Q: The target is SdhE, a small bacterial protein that helps attach the FAD cofactor to succinate dehydrogenase. The binder is a nanobody, a single antibody domain that reaches its target mainly through three loops, CDR1, CDR2 and CDR3. Residues in both chains are numbered sequentially from the first one shown.
Target sequence: MDIDNKPRIHWACRRGMRELDISIMPFFEHDYDTLSDDDKRNFIRLLQCDDPDLFNWLMNHGEPTDQGLKHMVSLIQTRNKNRGPVAM
Starting nanobody: QVQLQESGGGLVQAGGSLRLSCAASGRTGSILEVGWFRQAPGTEREFVAAIDTADGSSYYADSVKGRFTISIDKAKNTVYLQMNSLKPEDTAVYYCAAQALDGSGYLKIYWGQGTQVTVSS

Computed backbone of the complex, before any changes:
Amino acid sequence: MDIDNKPRIHWACRRGMRELDISIMPFFEHDYDTLSDDDKRNFIRLLQCDDPDLFNWLMNHGEPTDQGLKHMVSLIQTRNKNRGPVAM
Amino acid sequence: QVQLQESGGGLVQAGGSLRLSCAASGRTGSILEVGWFRQAPGTEREFVAAIDTADGSSYYADSVKGRFTISIDKAKNTVYLQMNSLKPEDTAVYYCAAQALDGSGYLKIYWGQGTQVTVSS
């Protein structure tokens, strides 16, 4: 998937779980353009992971073994904190 | 489970227009987003356009922006792709895709069988 094909990446951001949709989609819409090319590639790789893995990682129930994916999960969480708590 | 049926494809001269339809049936209330993809022989399937079923927001591949418009008629469970100013490079099989929740709450992508669009020069 080409890092410049934002419409295709946008399609991949839809996950269906509320916790994922309120985390991933706003991050893509707000922060994707600010990412380095390497971080964009890692974001695309993260989108290719299964929803249970994404949910667990974003809810701090484990972490990816891949360092690029681990960094991307942390970055999404950091940027989402700037908007306020995801769930109480 | 969601079933999708495309229609409206055909042969058209360059500069012409076609409107594709994607009629959804089954668990249509579980559909979150509907999109169109296309595939020409010897190429990978490429994204064309999508629409959010809740708020009607839409987005497009760069190659079709300004020429194609996606819309939805929720009462008919049908998504449309209006294709204007058609070019020979738009020739492809067009597929409708729906992102919908399954019975376990996980997102699945359901595909139609495709409709051929041929644009002659």
């Amino acid at each position: 998937m080409d890092i410049d094909n934002k419409p295709r990446i946008h399609w991949a951001c839809r996950r269906g779980m509320r916790e994922l949709d309120i985390s991933i989609m706003p991050f893509f819409e707000h922060d994707y353009d600010t990412l380095s090319d390497d971080d964009k590639r890692n974001f695309i790789r993260l989108l290719q992971c299964d929803d249970p893995d994404l949910f667990n990682w974003l809810m701090n129930h484990g972490e990816p073994t891949d360092q690029g994916l681990k960094h991307m999960v942390s970055l999404i969480q950091t940027r989402n904190k700037n908007r306020g708590p995801v769930a109480m | 489970q969601v079933q999708l049926q495309e229609s409206g494809g055909g042969l058209v001269q360059a500069g012409g227009s076609l409107r594709l339809s994607c009629a959804a049936s089954g668990r249509t209330g579980s559909i979150l987003e509907v999109g169109w993809f296309r595939q020409a022989p010897g190429t990978e399937r490429e994204f064309v356009a999508a629409i959010d079923t809740a708020d009607g927001s839409s987005y497009y591949a760069d190659s079709v922006k300004g020429r194609f418009t996606i819309s939805i008629d929720k009462a008919k469970n049908t998504v449309y792709l209006q294709m204007n100013s058609l070019k020979p490079e738009d020739t492809a099989v067009y597929y409708c895709a729906a992102q919908a929740l399954d019975g376990s709450g996980y997102l699945k992508i359901y595909w139609g069988q495709g409709t051929q669009v041929t644009v002659s020069s």
How does the starting design sit?

A: First, a caution: every structure and every outcome discussed here is computed, and none has been measured. In the model, the nanobody gathers around the target's W11. E33 (CDR1), A50 and Y59 (CDR2), A97 and Q99 (CDR3), and the framework residues F37 and F47 all touch that tryptophan. Around it lie charged groups: E33 and D52 of the binder both form salt bridges with the target's R14. Toward the edge, L101 and L107 in CDR3 rest on the target's loop at R14, R15 and G16, while Y106 reaches P52.

Q: Trial 1 is S104->G, in CDR3. S104 has no steady contact with the target. Is S104->G a neutral change as far as binding goes?

A: Yes, neutral by prediction. G104 has no steady contact either, so the swap probably removes nothing the interface uses. The best design so far is still the starting one.

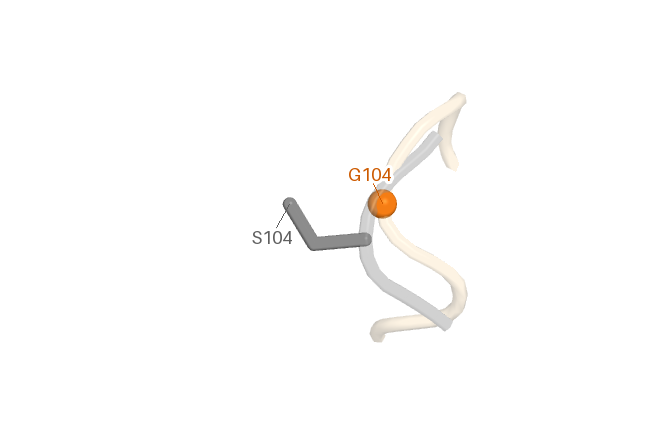
S104->G in CDR3, with the old side chain in gray and the new residue in orange; no target residue is close enough to be drawn. Dashes in these pictures mark polar contacts in a single prediction; the description keeps to bonds found in a majority of the models.

Q: Trial 2 joins two changes, A50->S/L107->I. A50, in CDR2, packs against the target's W11; L107, in CDR3, lies on R14, R15 and G16. Does A50->S/L107->I leave binding intact?

A: No, the prediction is that it impairs binding badly. S50 and I107 keep the contacts of the residues they replace, but nearby Y59 loses its hold on P7 and W11, including a hydrogen bond to W11's backbone. The added polarity of serine beside W11 may contribute, though the pair can't be separated here. The best design so far is unchanged.

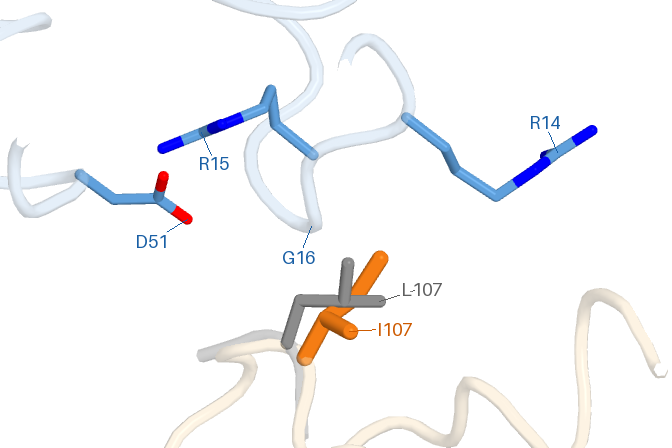
L107->I, the CDR3 half of the pair, beside the target's R14, R15, G16 and D51.

Q: Trial 3 is V34->M/Q99->L. V34, in CDR1, makes only marginal contact with W11. Q99, in CDR3, packs on W11 and R14 and hydrogen-bonds to W11's backbone. Rate V34->M/Q99->L as positive, negative, or null for affinity.

A: Negative, most likely, and strongly so in the prediction. The model finds no reliable placement for the variant, so there are no new contacts to read. One plausible factor is that leucine's side chain can't make the hydrogen bond that glutamine made, but the share due to M34 is unknown. The change is not kept.

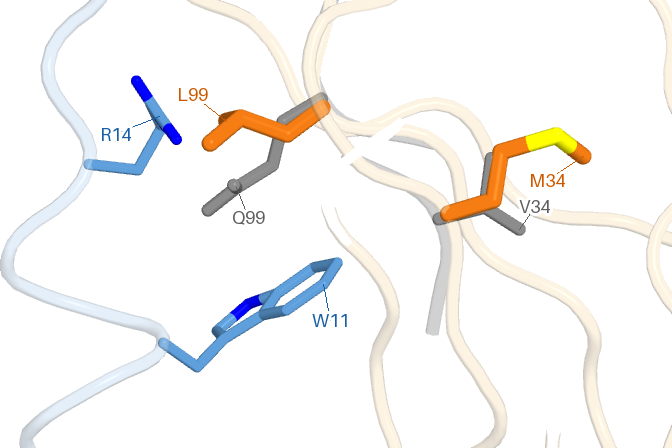
V34->M/Q99->L laid onto the earlier design's pose, near the target's W11 and R14.

Q: Trial 4 is E33->Y, in CDR1. E33 packs on W11 and forms a salt bridge with R14. Is E33->Y a neutral change as far as binding goes?

A: No, it's predicted to be strongly detrimental. Again the model can't place the variant with confidence. Tyrosine is bulkier and carries no negative charge to pair with R14, which probably counts against it. The starting design remains the best design so far.

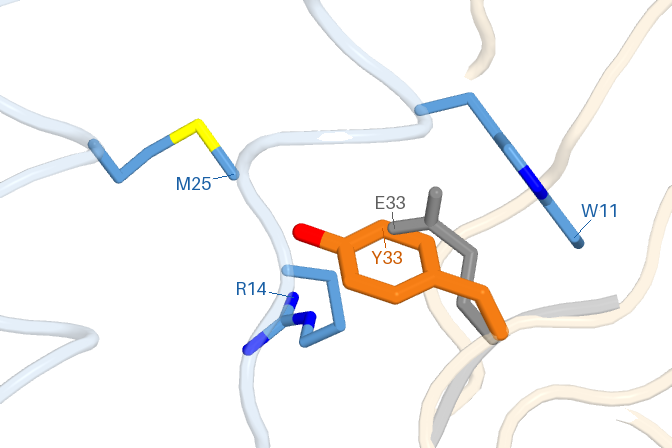
E33->Y laid onto the earlier design's pose, near the target's W11, R14 and M25.

Q: Trial 5 is Q99->K/Y106->W, both in CDR3. Q99 packs on W11 and R14 and hydrogen-bonds to W11's backbone; Y106 packs on P52. Does Q99->K/Y106->W leave binding intact?

A: Yes, and it's predicted to improve it. K99 hydrogen-bonds to the backbone of both W11 and R14, and W106 spreads over M17, D51, P52 and F55. L32 also gains G16, while E33 loses its salt bridge with R14 and L107 its contact with R14. The larger aromatic surface of tryptophan is a likely help, but the two changes aren't tested apart. Both are carried forward in the new best design so far.

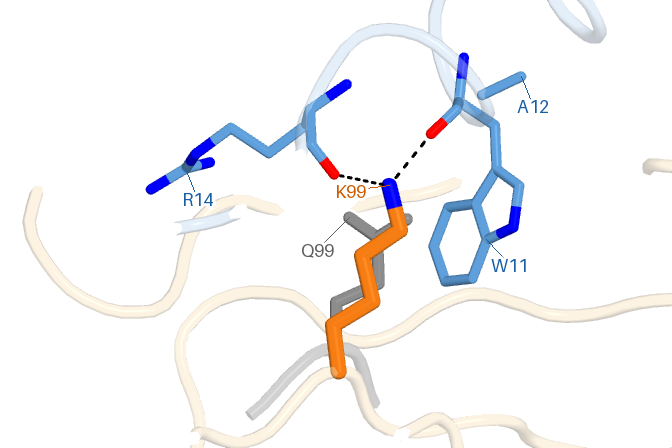
Q99->K, one of the two changes, beside the target's W11, A12 and R14.

Q: Trial 6 is L107->I again, now alone and on the new background, where L107 packs on R15. Rate L107->I as positive, negative, or null for affinity.

A: Negative, most likely. I107 touches R15 and G16, and F37 gains a contact with R8, so the contacts don't explain the predicted loss. L107 stays.

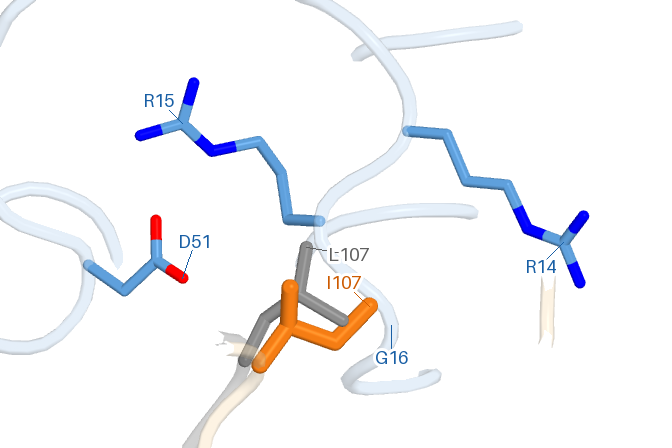
L107->I beside the target's R14, R15, G16 and D51.

Q: Trial 7 is Y59->G, in CDR2. Y59 packs on P7, H10 and W11 and hydrogen-bonds to W11's backbone. Is Y59->G a neutral change as far as binding goes?

A: No, it's detrimental, by a large margin in the prediction. G59 has no steady contact with the target, and W106 loses F55 as well. Glycine has no side chain with which to replace the ring or the hydrogen bond, which probably accounts for much of the drop. Y59 is retained.

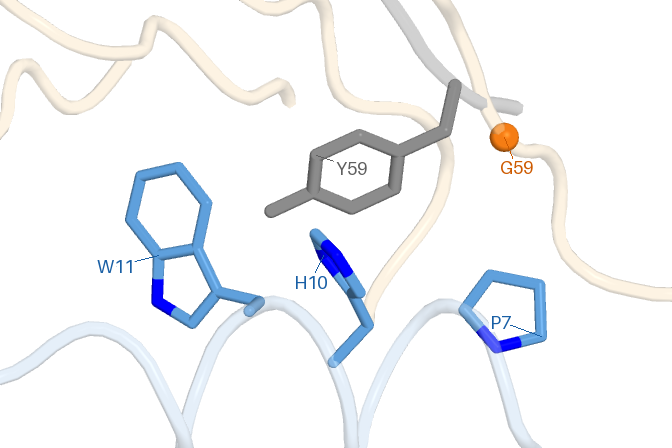
Y59->G beside the target's P7, H10 and W11.

Q: Trial 8 is E33->M. In the best design so far, E33 packs on W11 but no longer has its salt bridge with R14. Does E33->M leave binding intact?

A: No, it's predicted to impair binding. M33 packs on both W11 and R14, and L32 gains R14, while W106 loses F55. More contact around R14 doesn't rescue the design; losing a negative charge near that arginine may matter even without a formal salt bridge. E33 stays.

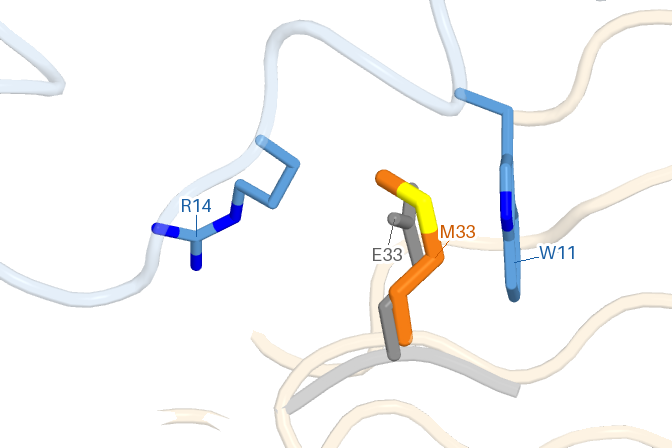
E33->M beside the target's W11 and R14.

Q: Trial 9 is L32->G, in CDR1. L32 packs on G16. Rate L32->G as positive, negative, or null for affinity.

A: Null, most likely. G32 only grazes R14, so the leucine's contact with G16 seems to contribute little to the predicted binding. The best design so far keeps L32.

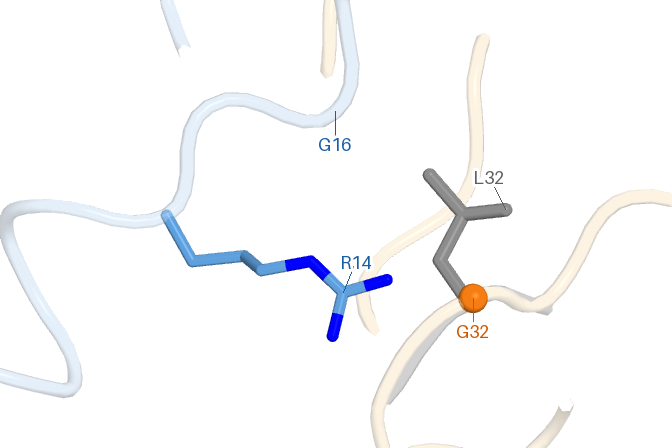
L32->G beside the target's R14 and G16.

Q: Trial 10 is D52->F/I109->M. D52, in CDR2, forms a salt bridge with R14; I109, in CDR3, has only slight contact with W11. Is D52->F/I109->M a neutral change as far as binding goes?

A: No, it's predicted to be detrimental. F52 packs on R14, M109 packs on W11, and E33 regains a salt bridge with R14. Phenylalanine can't supply D52's negative charge, a likely cost, though M109's part isn't isolated. Neither change is kept.

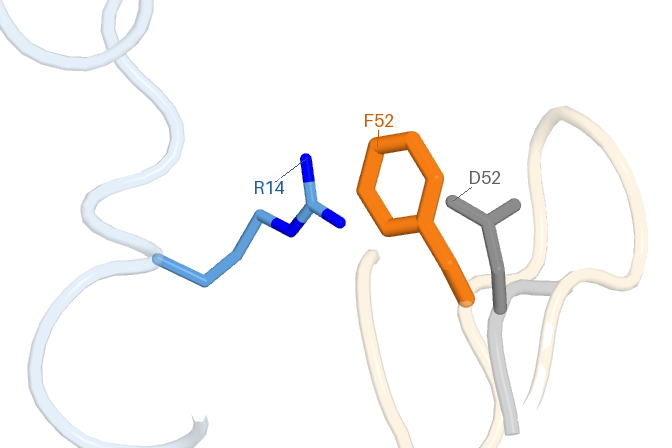
D52->F, the CDR2 half of the pair, beside the target's R14.

Q: Trial 11 is E33->M/K99->L. E33 packs on W11; K99 does too, and hydrogen-bonds to the backbone of W11 and R14. Does E33->M/K99->L leave binding intact?

A: No, it's predicted to impair binding severely, and the model has no trustworthy placement for it. E33->M alone, on this same background, gave a smaller predicted loss, so K99->L appears to add harm. Leucine's side chain can't form K99's hydrogen bonds, a reasonable explanation. The best design so far stands.

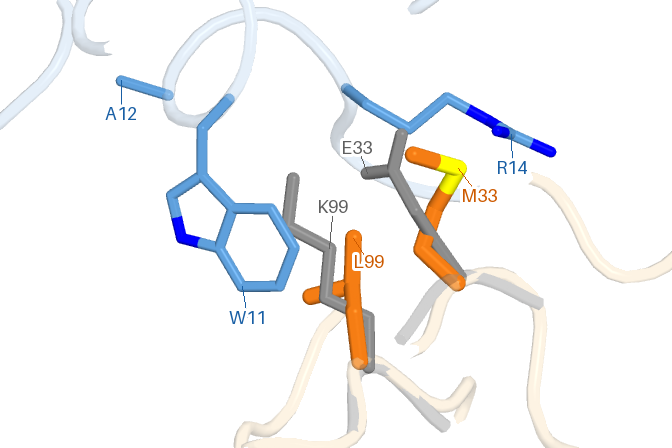
E33->M/K99->L laid onto the earlier design's pose, near the target's W11, A12 and R14.

Q: Trial 12 is L107->R. L107 packs on R15. Rate L107->R as positive, negative, or null for affinity.

A: Positive, most likely. R107 forms a salt bridge with D51 and packs on D51 and R15; F37 also gains R8, and K99 packs on R14. R107 does sit near the like-charged R15, but its pairing with the acidic D51 probably outweighs that. R107 joins K99 and W106 in the new best design so far.

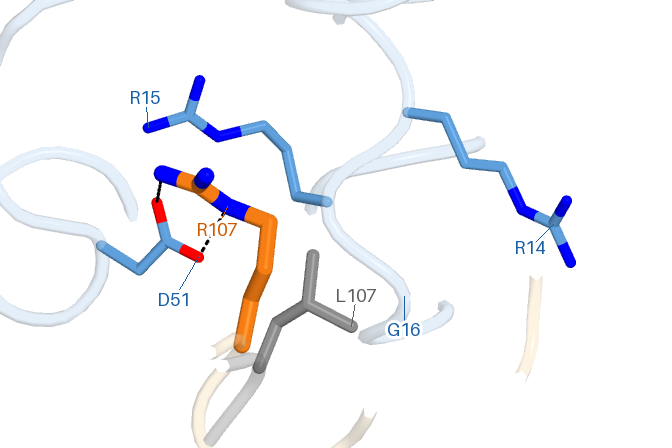
L107->R beside the target's R14, R15, G16 and D51.

Q: Trial 13 is A97->W, in CDR3. A97 packs on W11. Is A97->W a neutral change as far as binding goes?

A: No, it's detrimental, and the predicted loss is large. The model doesn't settle on a pose. Tryptophan is far larger than alanine, and there is probably no room for it against W11. A97 stays.

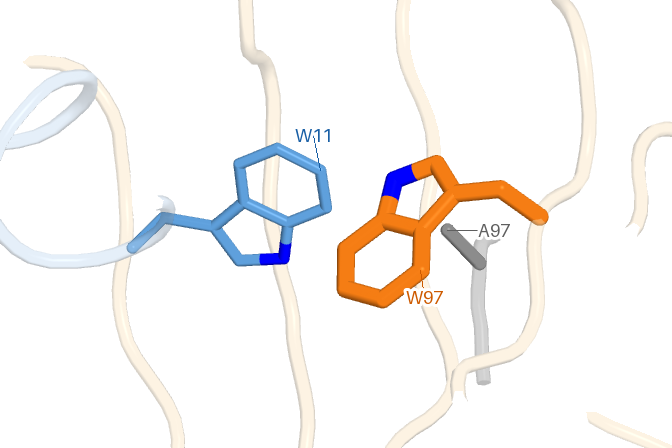
A97->W beside the target's W11.

Q: Trial 14 is E33->Y/Y59->D. E33 packs on W11; Y59 packs on P7, H10 and W11 and hydrogen-bonds to W11's backbone. Does E33->Y/Y59->D leave binding intact?

A: No, it's predicted to impair binding. Y33 packs on W11 and R14 and hydrogen-bonds to the target's D21, while D59 keeps only H10, by packing and a hydrogen bond. K99 also loses its packing on R14. The small, charged aspartate can't cover P7 and W11 as tyrosine did, a probable part of the loss, but the pair is tested only together. Both original residues stay.

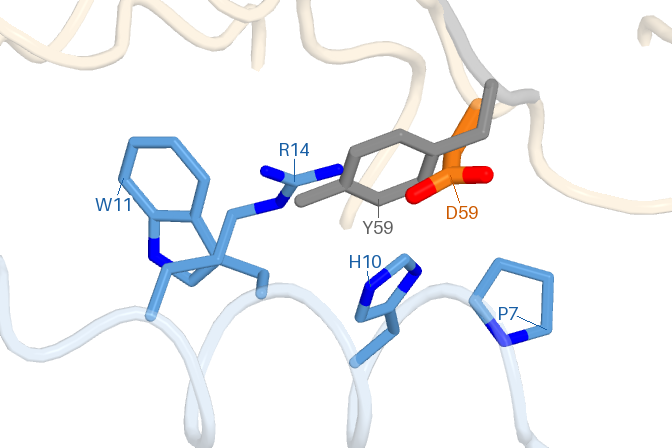
Y59->D, the CDR2 half of the pair, beside the target's P7, H10, W11 and R14.

Q: Trial 15 is R107->P/I109->G. R107 packs on R15 and D51 and has the salt bridge with D51; I109 has slight contact with W11. Rate R107->P/I109->G as positive, negative, or null for affinity.

A: Negative, most likely, with a large predicted loss. P107 still packs on R15 and D51, but proline has no charge to pair with D51. G109 has no steady contact, L101 loses G16, and E33 gains packing on R14. The lost salt bridge is a likely factor, with G109's share unresolved. R107 and I109 remain.

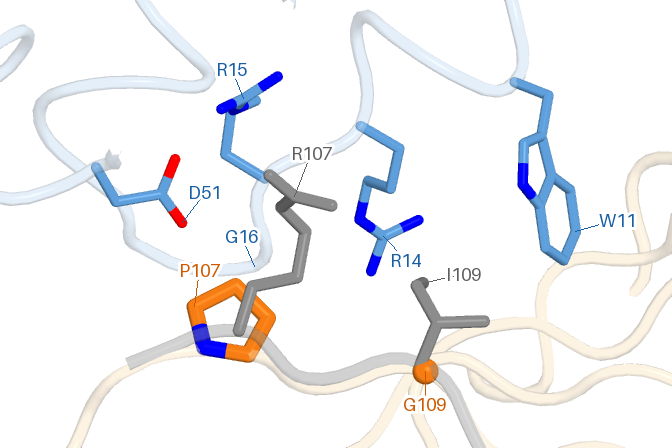
R107->P/I109->G beside the target's W11, R14, R15, G16 and D51.

Q: Trial 16 is L101->I, in CDR3. L101 packs on G16. Is L101->I a neutral change as far as binding goes?

A: Yes, neutral by prediction. I101 still packs on G16, and although K99 loses its packing on R14, the ranking hardly moves. The two side chains are similar in size and equally greasy, which fits. The best design so far is unchanged.

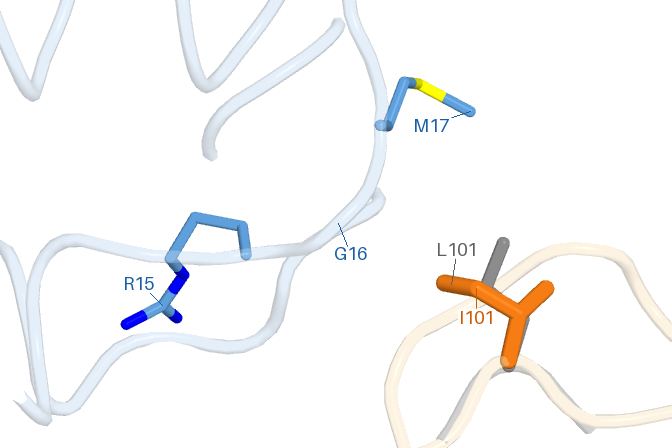
L101->I beside the target's R15, G16 and M17.

Q: So which design finishes as the best, and what does it look like?

A: It is the one from trial 12: the starting nanobody with Q99->K, Y106->W and L107->R. It is predicted to bind far better than the start, and its modelled interface is confident.
Final nanobody: QVQLQESGGGLVQAGGSLRLSCAASGRTGSILEVGWFRQAPGTEREFVAAIDTADGSSYYADSVKGRFTISIDKAKNTVYLQMNSLKPEDTAVYYCAAKALDGSGWRKIYWGQGTQVTVSS

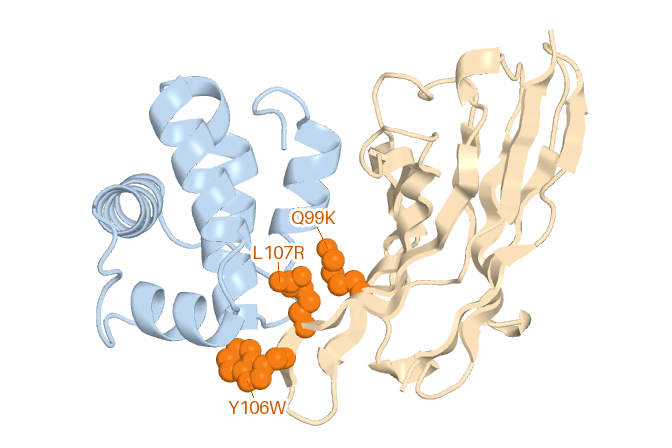
The whole final complex, with the target in pale blue, the binder in pale orange, and the side chains that differ from the start as orange spheres.

Q: What does this target want from a binder?

A: The predictions favor a close fit around W11, with charges matched to its surroundings. Y59 is central: its aromatic ring covers P7, H10 and W11, and glycine there costs a great deal. Position 97 calls for a small residue, since tryptophan fares very badly. A50 is best left alone, though serine was tried there only alongside another change.

Near R14, the predictions favor acids. At position 33, methionine alone and tyrosine alone both lose to glutamate. D52 probably matters too, but its replacement came with a second change. Position 99 favors a side chain that can hydrogen-bond to the backbone of W11; lysine is in the best design, and both trials with leucine, each paired with another change, do very poorly.

At the edge, position 107 favors arginine, which can pair with D51, over leucine, and isoleucine is worse than leucine. Position 106 seems to suit a broad aromatic such as tryptophan over P52 and F55, though its benefit was never separated from K99's. Positions 32, 101 and 104 tolerate the single changes tried, so they look like poor places to seek large gains. What to avoid, then, is bulk at 97, lost charge at 33, and any loss of the tyrosine at 59.